# Binder design against the S1 motif domain-containing protein from Terrisporobacter

Target sequence: MIIKYTEEDIVSMEIMNKIFCKGTIMTIGGDRIPLKLPGTYILELGYEGNKYEINDKEIFDSYEVGQFIKLKLVESLDQNRNIIKYDLLKLK

Starting minibinder: DEEEREERQLNQFLDRMMRRPRSQAREIFEELRKYFREKMRRLRKRYSRESREFRRFRRMLNRIFRRIEEIVRKMGLEREIREILREIRRIIQ

Folding the sequences together gives this model.
């Protein structure tokens, strides 16, 4: 997959679903050094018939299913303008 | 064996990490970097670099690091976490 184009825009996305997974901490060895597996705060988002997701506790805590959120959508596209990957960035 | 038990626990952590969303990968590798830094700090404080204990733990940490590199390749994250991997390698030296 070769990226030919990168596009970004500020878009309004609908929150379609919220998924929480609890974080854990493992204590390792005789020294009991902690290793953290962070909690997961996933919002499934809809925009123009496509599905996106973002993992963010602040957004998760602030928004509910059915609400809209403005985010910067950065998409990397191939020669045929198929989406190879995307990133969602919070607005400051 | 304390080294062997620690290795099993680290492998359990890595098994669980592979089940987490790809979006969490950088954060988890940063946790691993913190672990390696603190573990090496304690090993260097407790043991001579020439001791059997130091060498055994260092070899174990190298085995874990090689597994981390394999996971990074399988997940396609080489570029994203290259700096973190480079730092862990330096810490183990």
């Amino acid at each position: 997959m070769i990226i030919k184009y990168t596009e970004e825009d500020i878009v309004s996305m609908e929150i379609m679903n919220k998924i929480f997974c609890k974080g854990t901490i493992m204590t390792i060895g005789g020294d009991r050094i902690p290793l953290k597996l962070p909690g997961t705060y996933i919002l499934e988002l809809g925009y123009e018939g496509n599905k996106y997701e973002i993992n963010d506790k602040e957004i998760f805590d602030s928004y509910e299913v059915g609400q809209f959120i403005k985010l910067k959508l950065v998409e990397s596209l191939d020669q045929n303008r198929n989406i190879i990957k995307y990133d969602l960035l919070k607005l400051k | 064996d304390e080294e062997e038990r620690e290795e099993r626990q680290l492998n359990q952590f890595l098994d669980r990490m592979m089940r987490r969303p790809r979006s969490q990968a950088r954060e988890i590798f940063e946790e691993l970097r913190k672990y390696f830094r603190e573990k090496m700090r304690r090993l260097r404080k407790r043991y001579s670099r020439e001791s059997r204990e130091f060498r055994r733990f260092r070899r174990m940490l190298n085995r874990i690091f090689r597994r981390i590199e394999e996971i990074v390749r399988k997940m396609g994250l080489e570029r994203e976490i290259r700096e973190i991997l480079r730092e862990i390698r330096r810490i183990i030296q």

Every structure and binding effect described here is predicted by computation, not measured.

## Design 1: p.Phe13Ala, p.Met17Lys and p.Pro21Glu

My read on these three mutations is a large loss in predicted affinity. The variant cannot be placed reliably on the target. In the starting binder, all three sit on helix 1: Phe13 lies against target Met26, Leu35, Lys36 and Leu37, Met17 grazes target Leu37, and Pro21 meets target Thr40 and Ile42. Removing a ring and adding two charges plausibly suits this largely nonpolar surface poorly. The starting binder remains the running best.

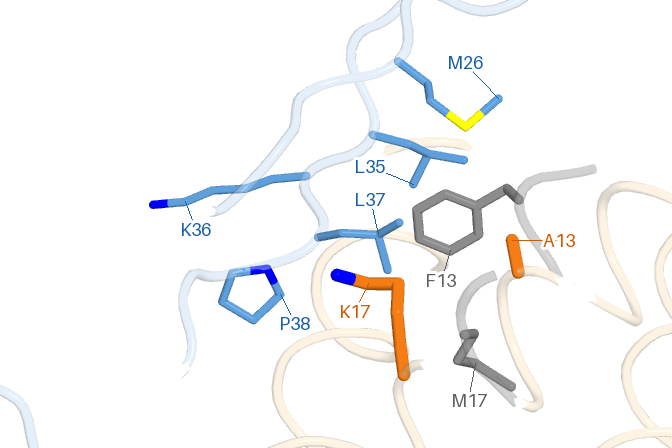
p.Phe13Ala and p.Met17Lys overlaid on the earlier pose near target Met26, Leu35 and Leu37, with old side chains gray, new ones orange and target residues blue. Throughout, dashed lines are the polar contacts of just the one model drawn; the text follows the consensus of the predictions, so the two can differ.

## Design 2: p.Arg16Leu, p.Arg20Lys and p.Glu31Asp

The predicted interaction between the target and this variant is essentially unaffected. On helix 1, Leu16 touches target Leu37 as arginine did, while Lys20 keeps a hydrogen bond to the target Pro38 backbone and trades one with the Lys22 backbone for one with Thr40. On helix 2, the shorter Asp31 still bonds to the target Lys36 backbone but no longer packs there. None is kept.

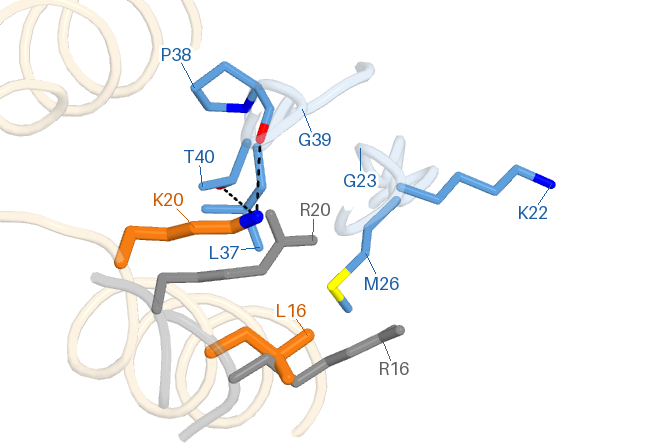
p.Arg20Lys and p.Arg16Leu near target Lys22, Leu37, Pro38 and Thr40.

## Design 3: p.Arg20Trp

For binding to the target, p.Arg20Trp is predicted to be beneficial. Tryptophan gives up arginine's hydrogen bond to the target Lys22 backbone, keeps the one to Pro38, and extends the packing from Leu37 to Cys21 and Pro38. Its broad ring probably covers this nonpolar patch better than a flexible, charged chain. This becomes the running best.

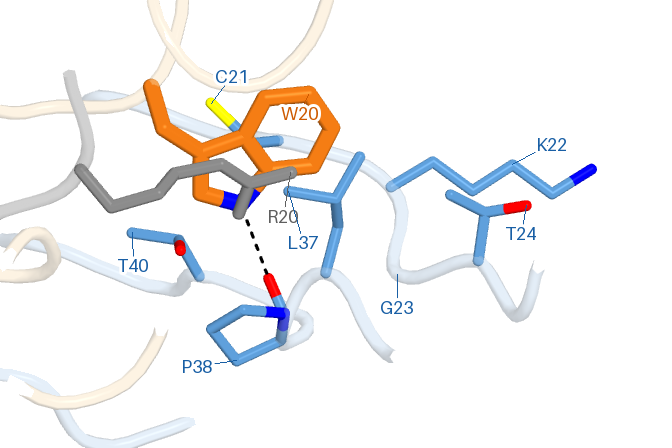
p.Arg20Trp near target Cys21, Lys22, Leu37 and Pro38.

## Design 4: p.Phe13Arg

In terms of modelled binding, p.Phe13Arg makes the binder far inferior to the running best. No dependable pose emerges. Arginine would put a charge where phenylalanine contacts target Met26, Leu35 and Leu37, and shielding that charge from water is probably costly. Phe13 stays.

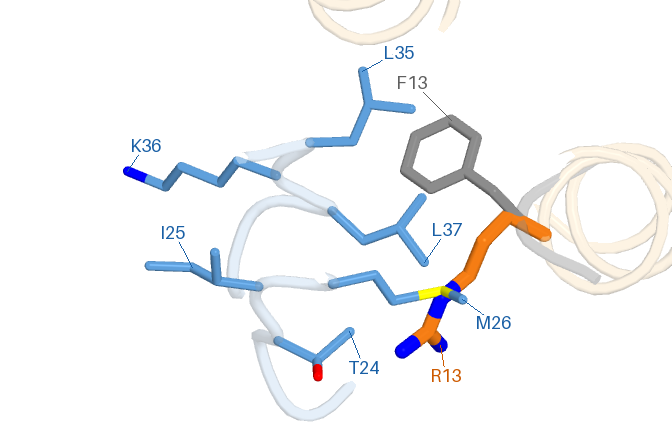
p.Phe13Arg overlaid on the earlier pose near target Met26, Leu35 and Leu37.

## Design 5: p.Gln9Glu, p.Leu10Trp and p.Pro21Tyr

I read these helix 1 mutations as a gain in predicted affinity. Glu9 keeps the hydrogen bond to the target Gly29 backbone but stops packing on target Ile28, which Trp10 contacts as leucine did. Where proline met target Cys21, Thr40 and Ile42, Tyr21 covers Leu37, Pro38 and Thr40.

The binder also shifts, moving its Trp20 from target Cys21 onto Ile42, Glu53 and Ile54. This new seat for the ring may explain the gain, though no single mutation can take the credit. All three enter the running best.

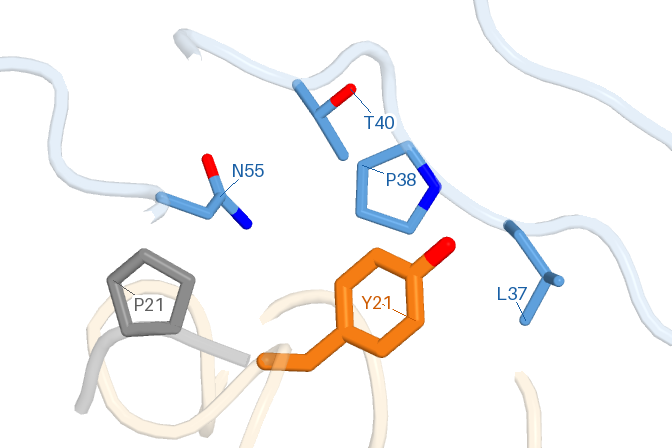
p.Pro21Tyr near target Leu37, Pro38 and Thr40, with the old binder overlaid on the new pose.

## Design 6: p.Ile28Val and p.Glu31Asp

The modelled interaction with the target suffers badly in this variant. Local changes on helix 2 are modest: Val28 still touches target Pro38, and Asp31 adds a backbone hydrogen bond to the existing contact with target Lys36. Farther away, binder Trp20 gains target Thr40 but loses Glu53, Ile54 and Asn55. The two shorter side chains may unsettle the ring indirectly. Both are dropped.

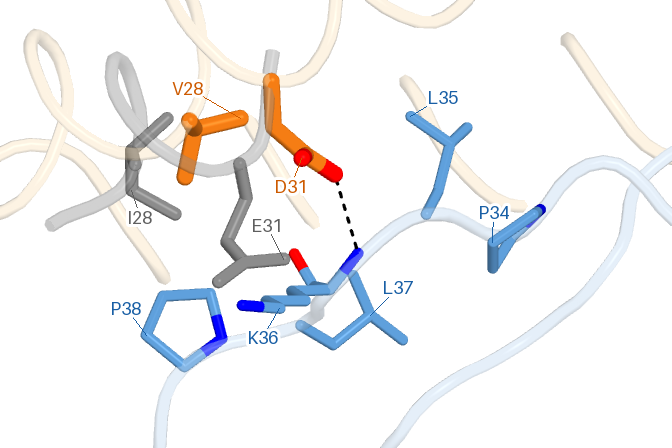
p.Glu31Asp and p.Ile28Val near target Lys36, Leu37 and Pro38.

## Design 7: p.Arg22Lys and p.Glu27Leu

For target binding, this pair is computed to be detrimental. In the binder's loop, Arg22 forms a salt bridge with target Asp87 and a hydrogen bond to the Leu88 backbone. Lysine, with fewer donor groups, keeps only the bridge. Leu27 on helix 2 touches target Pro38 as glutamate did. The lost bond may contribute, as may a new approach of binder Glu2 to the like-charged target Asp31. Neither mutation is kept.

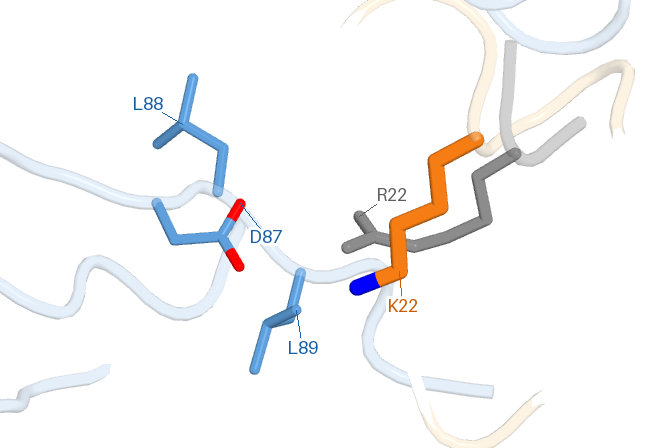
p.Arg22Lys near target Asp87, Leu88 and Leu89.

## Design 8: p.Trp10Leu, p.Tyr21Pro and p.Ile28Leu

These mutations presumably leave the binder inferior to the running best in predicted binding. Leu10 retains the contact with target Ile28, and binder Leu28 reaches target Leu37 as well as Pro38. Pro21 returns to target Cys21, Thr40 and Ile42, and the pose shifts, taking binder Trp20 off Ile42, Glu53 and Ile54. Undoing two mutations from design 5 thus seems to undo its arrangement. The running best stands.

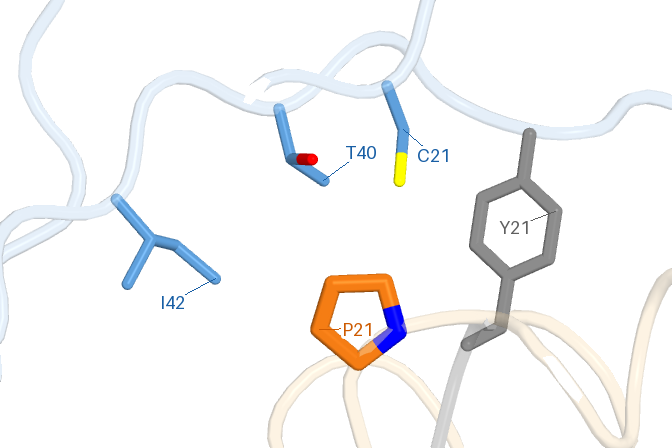
p.Tyr21Pro near target Cys21, Thr40 and Ile42, with the old binder overlaid on the new pose.

## Design 9: p.Glu38Val

My read on p.Glu38Val is a loss in predicted affinity. Both side chains pack against target Ile33 from helix 2. Elsewhere, binder Arg22 loses its hydrogen bond to the target Leu88 backbone, while binder Arg19 gains one to the Tyr86 backbone. The contacts offer no clear explanation, and Glu38 stays.

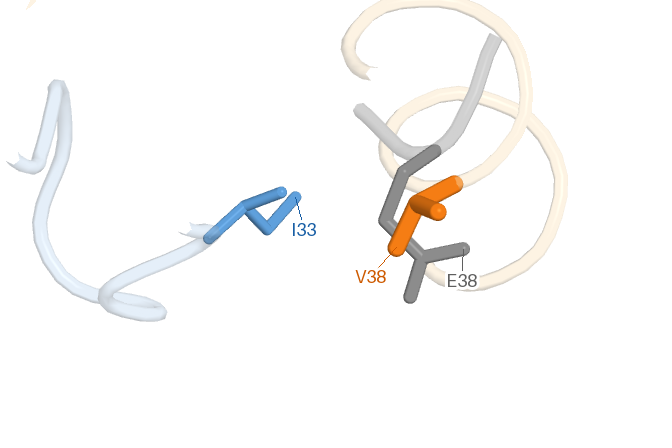
p.Glu38Val beside target Ile33.

## Design 10: p.Tyr21Phe, p.Glu31Trp and p.Glu38Gln

The predicted interaction between this variant and the target suffers severely. Its placement is too uncertain to give new contacts. The mutations remove a hydroxyl from the ring on target Leu37, Pro38 and Thr40, put bulk in place of an acid beside target Lys36, and neutralize the side chain on target Ile33. Crowding by Trp31 is one possible cause, but it is not isolated. All are discarded.

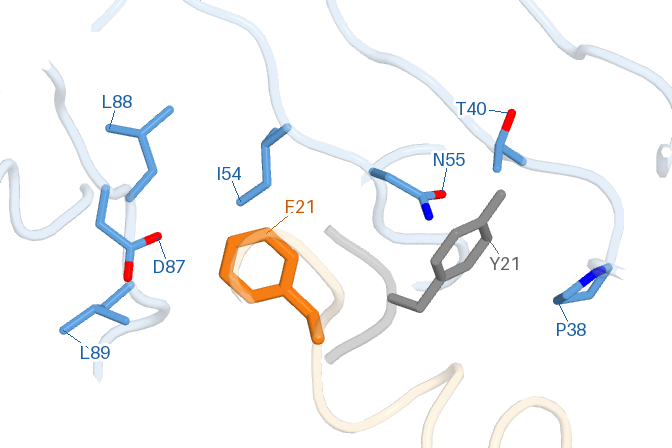
p.Tyr21Phe overlaid on the earlier pose near target Pro38, Thr40 and Asn55.

## Design 11: p.Gln24Val and p.Glu27Leu

For binding, these two mutations are predicted to be highly detrimental. Gln24, in the binder's loop, hydrogen-bonds to target Asn55 and the Gly39 backbone. Valine's side chain cannot, and only packs against Thr40 and Asn55. Binder Leu27 still touches target Pro38. The pose shifts, with binder Tyr21 taking over target Ile42 and Glu53 as Trp20 loses those and Ile54. Glutamine's bonds may help hold the loop in register. Both mutations are dropped.

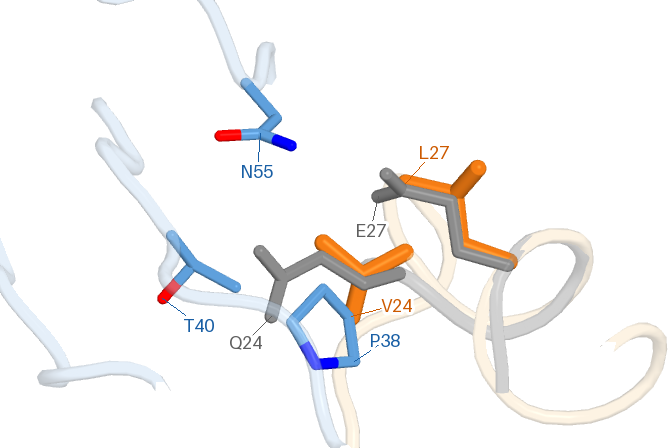
p.Gln24Val and p.Glu27Leu near target Pro38, Thr40 and Asn55, with the old binder overlaid on the new pose.

## Design 12: p.Glu9Leu and p.Gln24Glu

In computed binding, this pair makes the binder much weaker than the running best. Leu9 loses the hydrogen bond to the target Gly29 backbone and only brushes target Ile28. Glu24 keeps glutamine's shape and its contact with target Pro38, but neither hydrogen bond, perhaps because a carboxylate cannot donate one. Binder Trp20 again leaves target Ile42, Glu53 and Ile54. Neither mutation is kept.

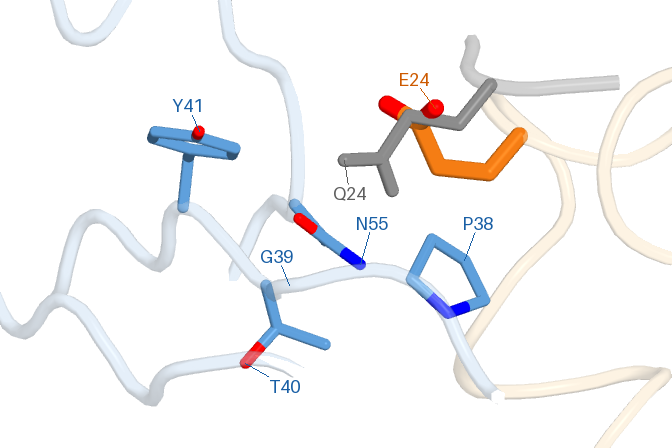
p.Gln24Glu near target Pro38, Gly39 and Asn55.

## Design 13: p.Phe13Trp, p.Arg22Ile and p.Glu27Gln

I read this trio as a steep loss in predicted affinity. The model finds no convincing pose. Tryptophan may be too large for phenylalanine's place among target Met26, Ile28, Leu35 and Leu37, and isoleucine cannot reproduce arginine's bonds to target Asp87 and Leu88. Gln27 also removes a charge beside target Pro38. These effects cannot be separated, and the running best is unchanged.

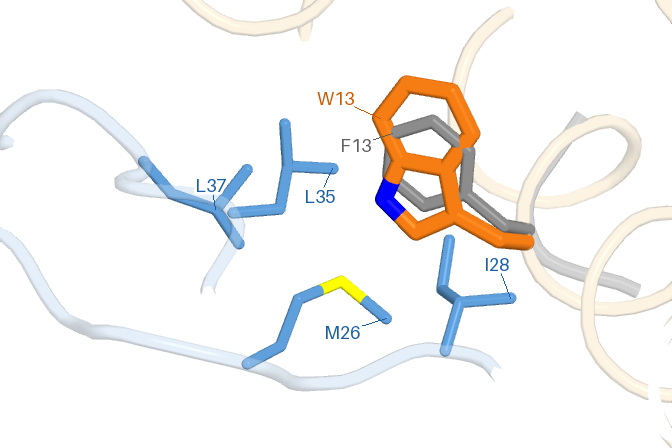
p.Phe13Trp overlaid on the earlier pose near target Met26, Ile28, Leu35 and Leu37.

## Design 14: p.Phe13Val and p.Ile28Leu

The modelled interaction between the target and this variant benefits. Surprisingly, Val13 has no stable target contact where phenylalanine had a whole patch, and binder Leu28 only skims target Leu37 and Pro38. However, binder Met17 now packs on target Leu37, and Tyr21 gains a hydrogen bond to the target Pro38 backbone. A smaller nonpolar residue at 13 may let helix 1 settle differently, although the two mutations share the credit. This becomes the running best.

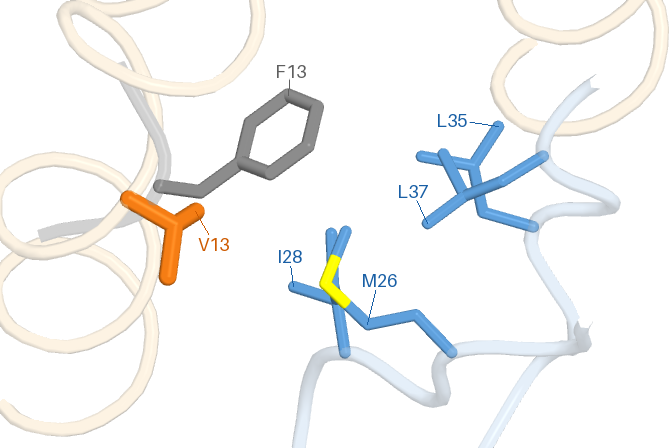
p.Phe13Val near target Met26, Ile28, Leu35 and Leu37.

## Design 15: p.Arg8Glu, p.Glu38Val and p.Lys45Arg

For binding to the target, this set is predicted to be about neutral. Binder positions 8, on helix 1, and 45, on helix 2, make no lasting target contact before or after. Val38 keeps glutamate's contact with target Ile33. The penalty from design 9 is not apparent in this combination, but nothing is carried forward.

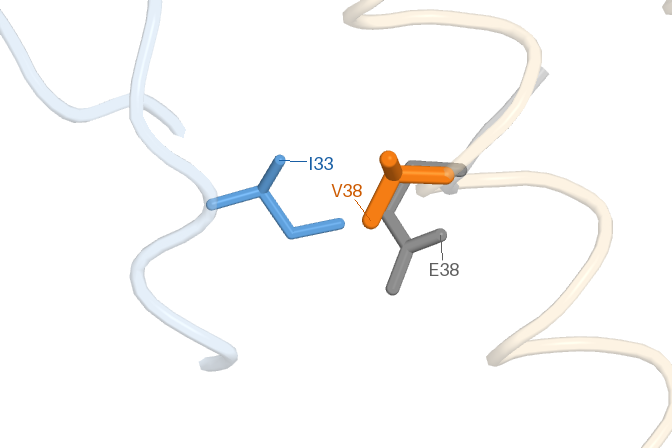
p.Glu38Val next to target Ile33.

## Design 16: p.Arg8Glu

Alone, p.Arg8Glu presumably makes the binder far inferior to the running best in modelled binding. Neither side chain holds a contact with the target, and the only change is that binder Val13 picks up target Met26. This does not explain the loss, and design 15 tolerates the same charge reversal, so its effect seems to depend on context. Arg8 stays.

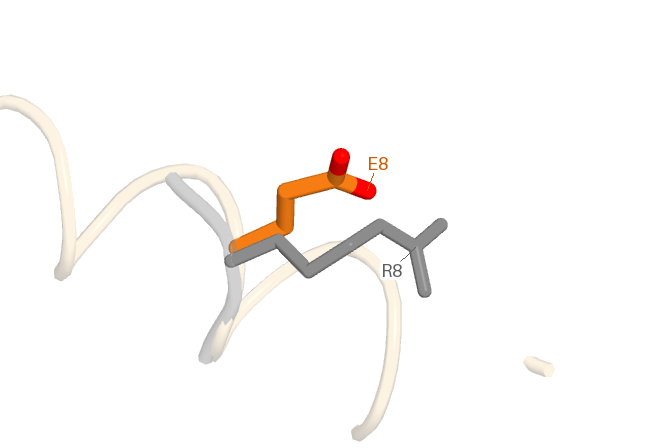
p.Arg8Glu with the old binder overlaid on the new pose and no target residue close enough to draw.

## The best design

Design 14 is best overall, with a confidently modelled interface and far better predicted binding than the start. It carries p.Gln9Glu, p.Leu10Trp, p.Phe13Val, p.Arg20Trp, p.Pro21Tyr and p.Ile28Leu.

Final sequence: DEEEREEREWNQVLDRMMRWYRSQARELFEELRKYFREKMRRLRKRYSRESREFRRFRRMLNRIFRRIEEIVRKMGLEREIREILREIRRIIQ

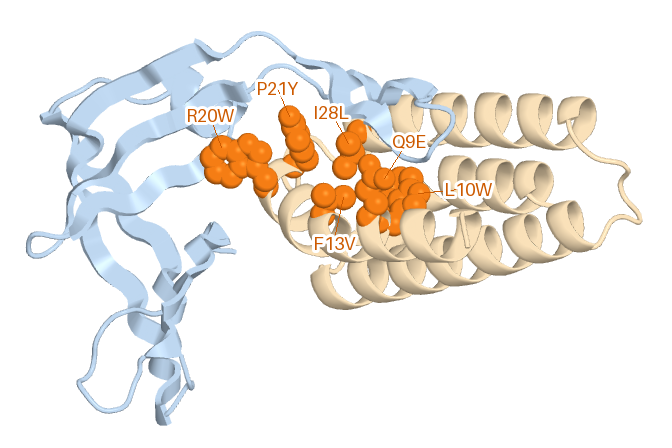
The whole complex, with the target pale blue, the binder pale orange and side chains that differ from the start as orange spheres.

## What the target wants

The predictions favor aromatic residues at binder positions 20 and 21: tryptophan on target Ile42, Glu53, Ile54 and Asn55, and tyrosine on Leu37, Pro38 and Thr40. Every variant that pulls Trp20 out of this seat fares worse. In the adjoining loop they favor hydrogen-bond donors, with Arg22 engaging target Asp87 and Leu88, and Gln24 engaging Gly39 and Asn55, though both are only ever replaced alongside other mutations.

Binder Trp10, Met17, Leu32 and Tyr35 supply nonpolar cover for target Ile28, Ile33, Leu35 and Leu37. At the edge, binder Glu9 bonds to the target Gly29 backbone, while Lys39 and Arg42 engage target Asp31. Position 13 appears to suit a moderately sized nonpolar residue, with valine preferred when paired with binder Leu28.

The predictions argue against arginine at binder position 13, against losing the loop's hydrogen bonds and, less directly, against tryptophan at 13 or 31. They also discourage p.Glu38Val or p.Arg8Glu alone, so a position with little or no target contact should not be assumed free to change.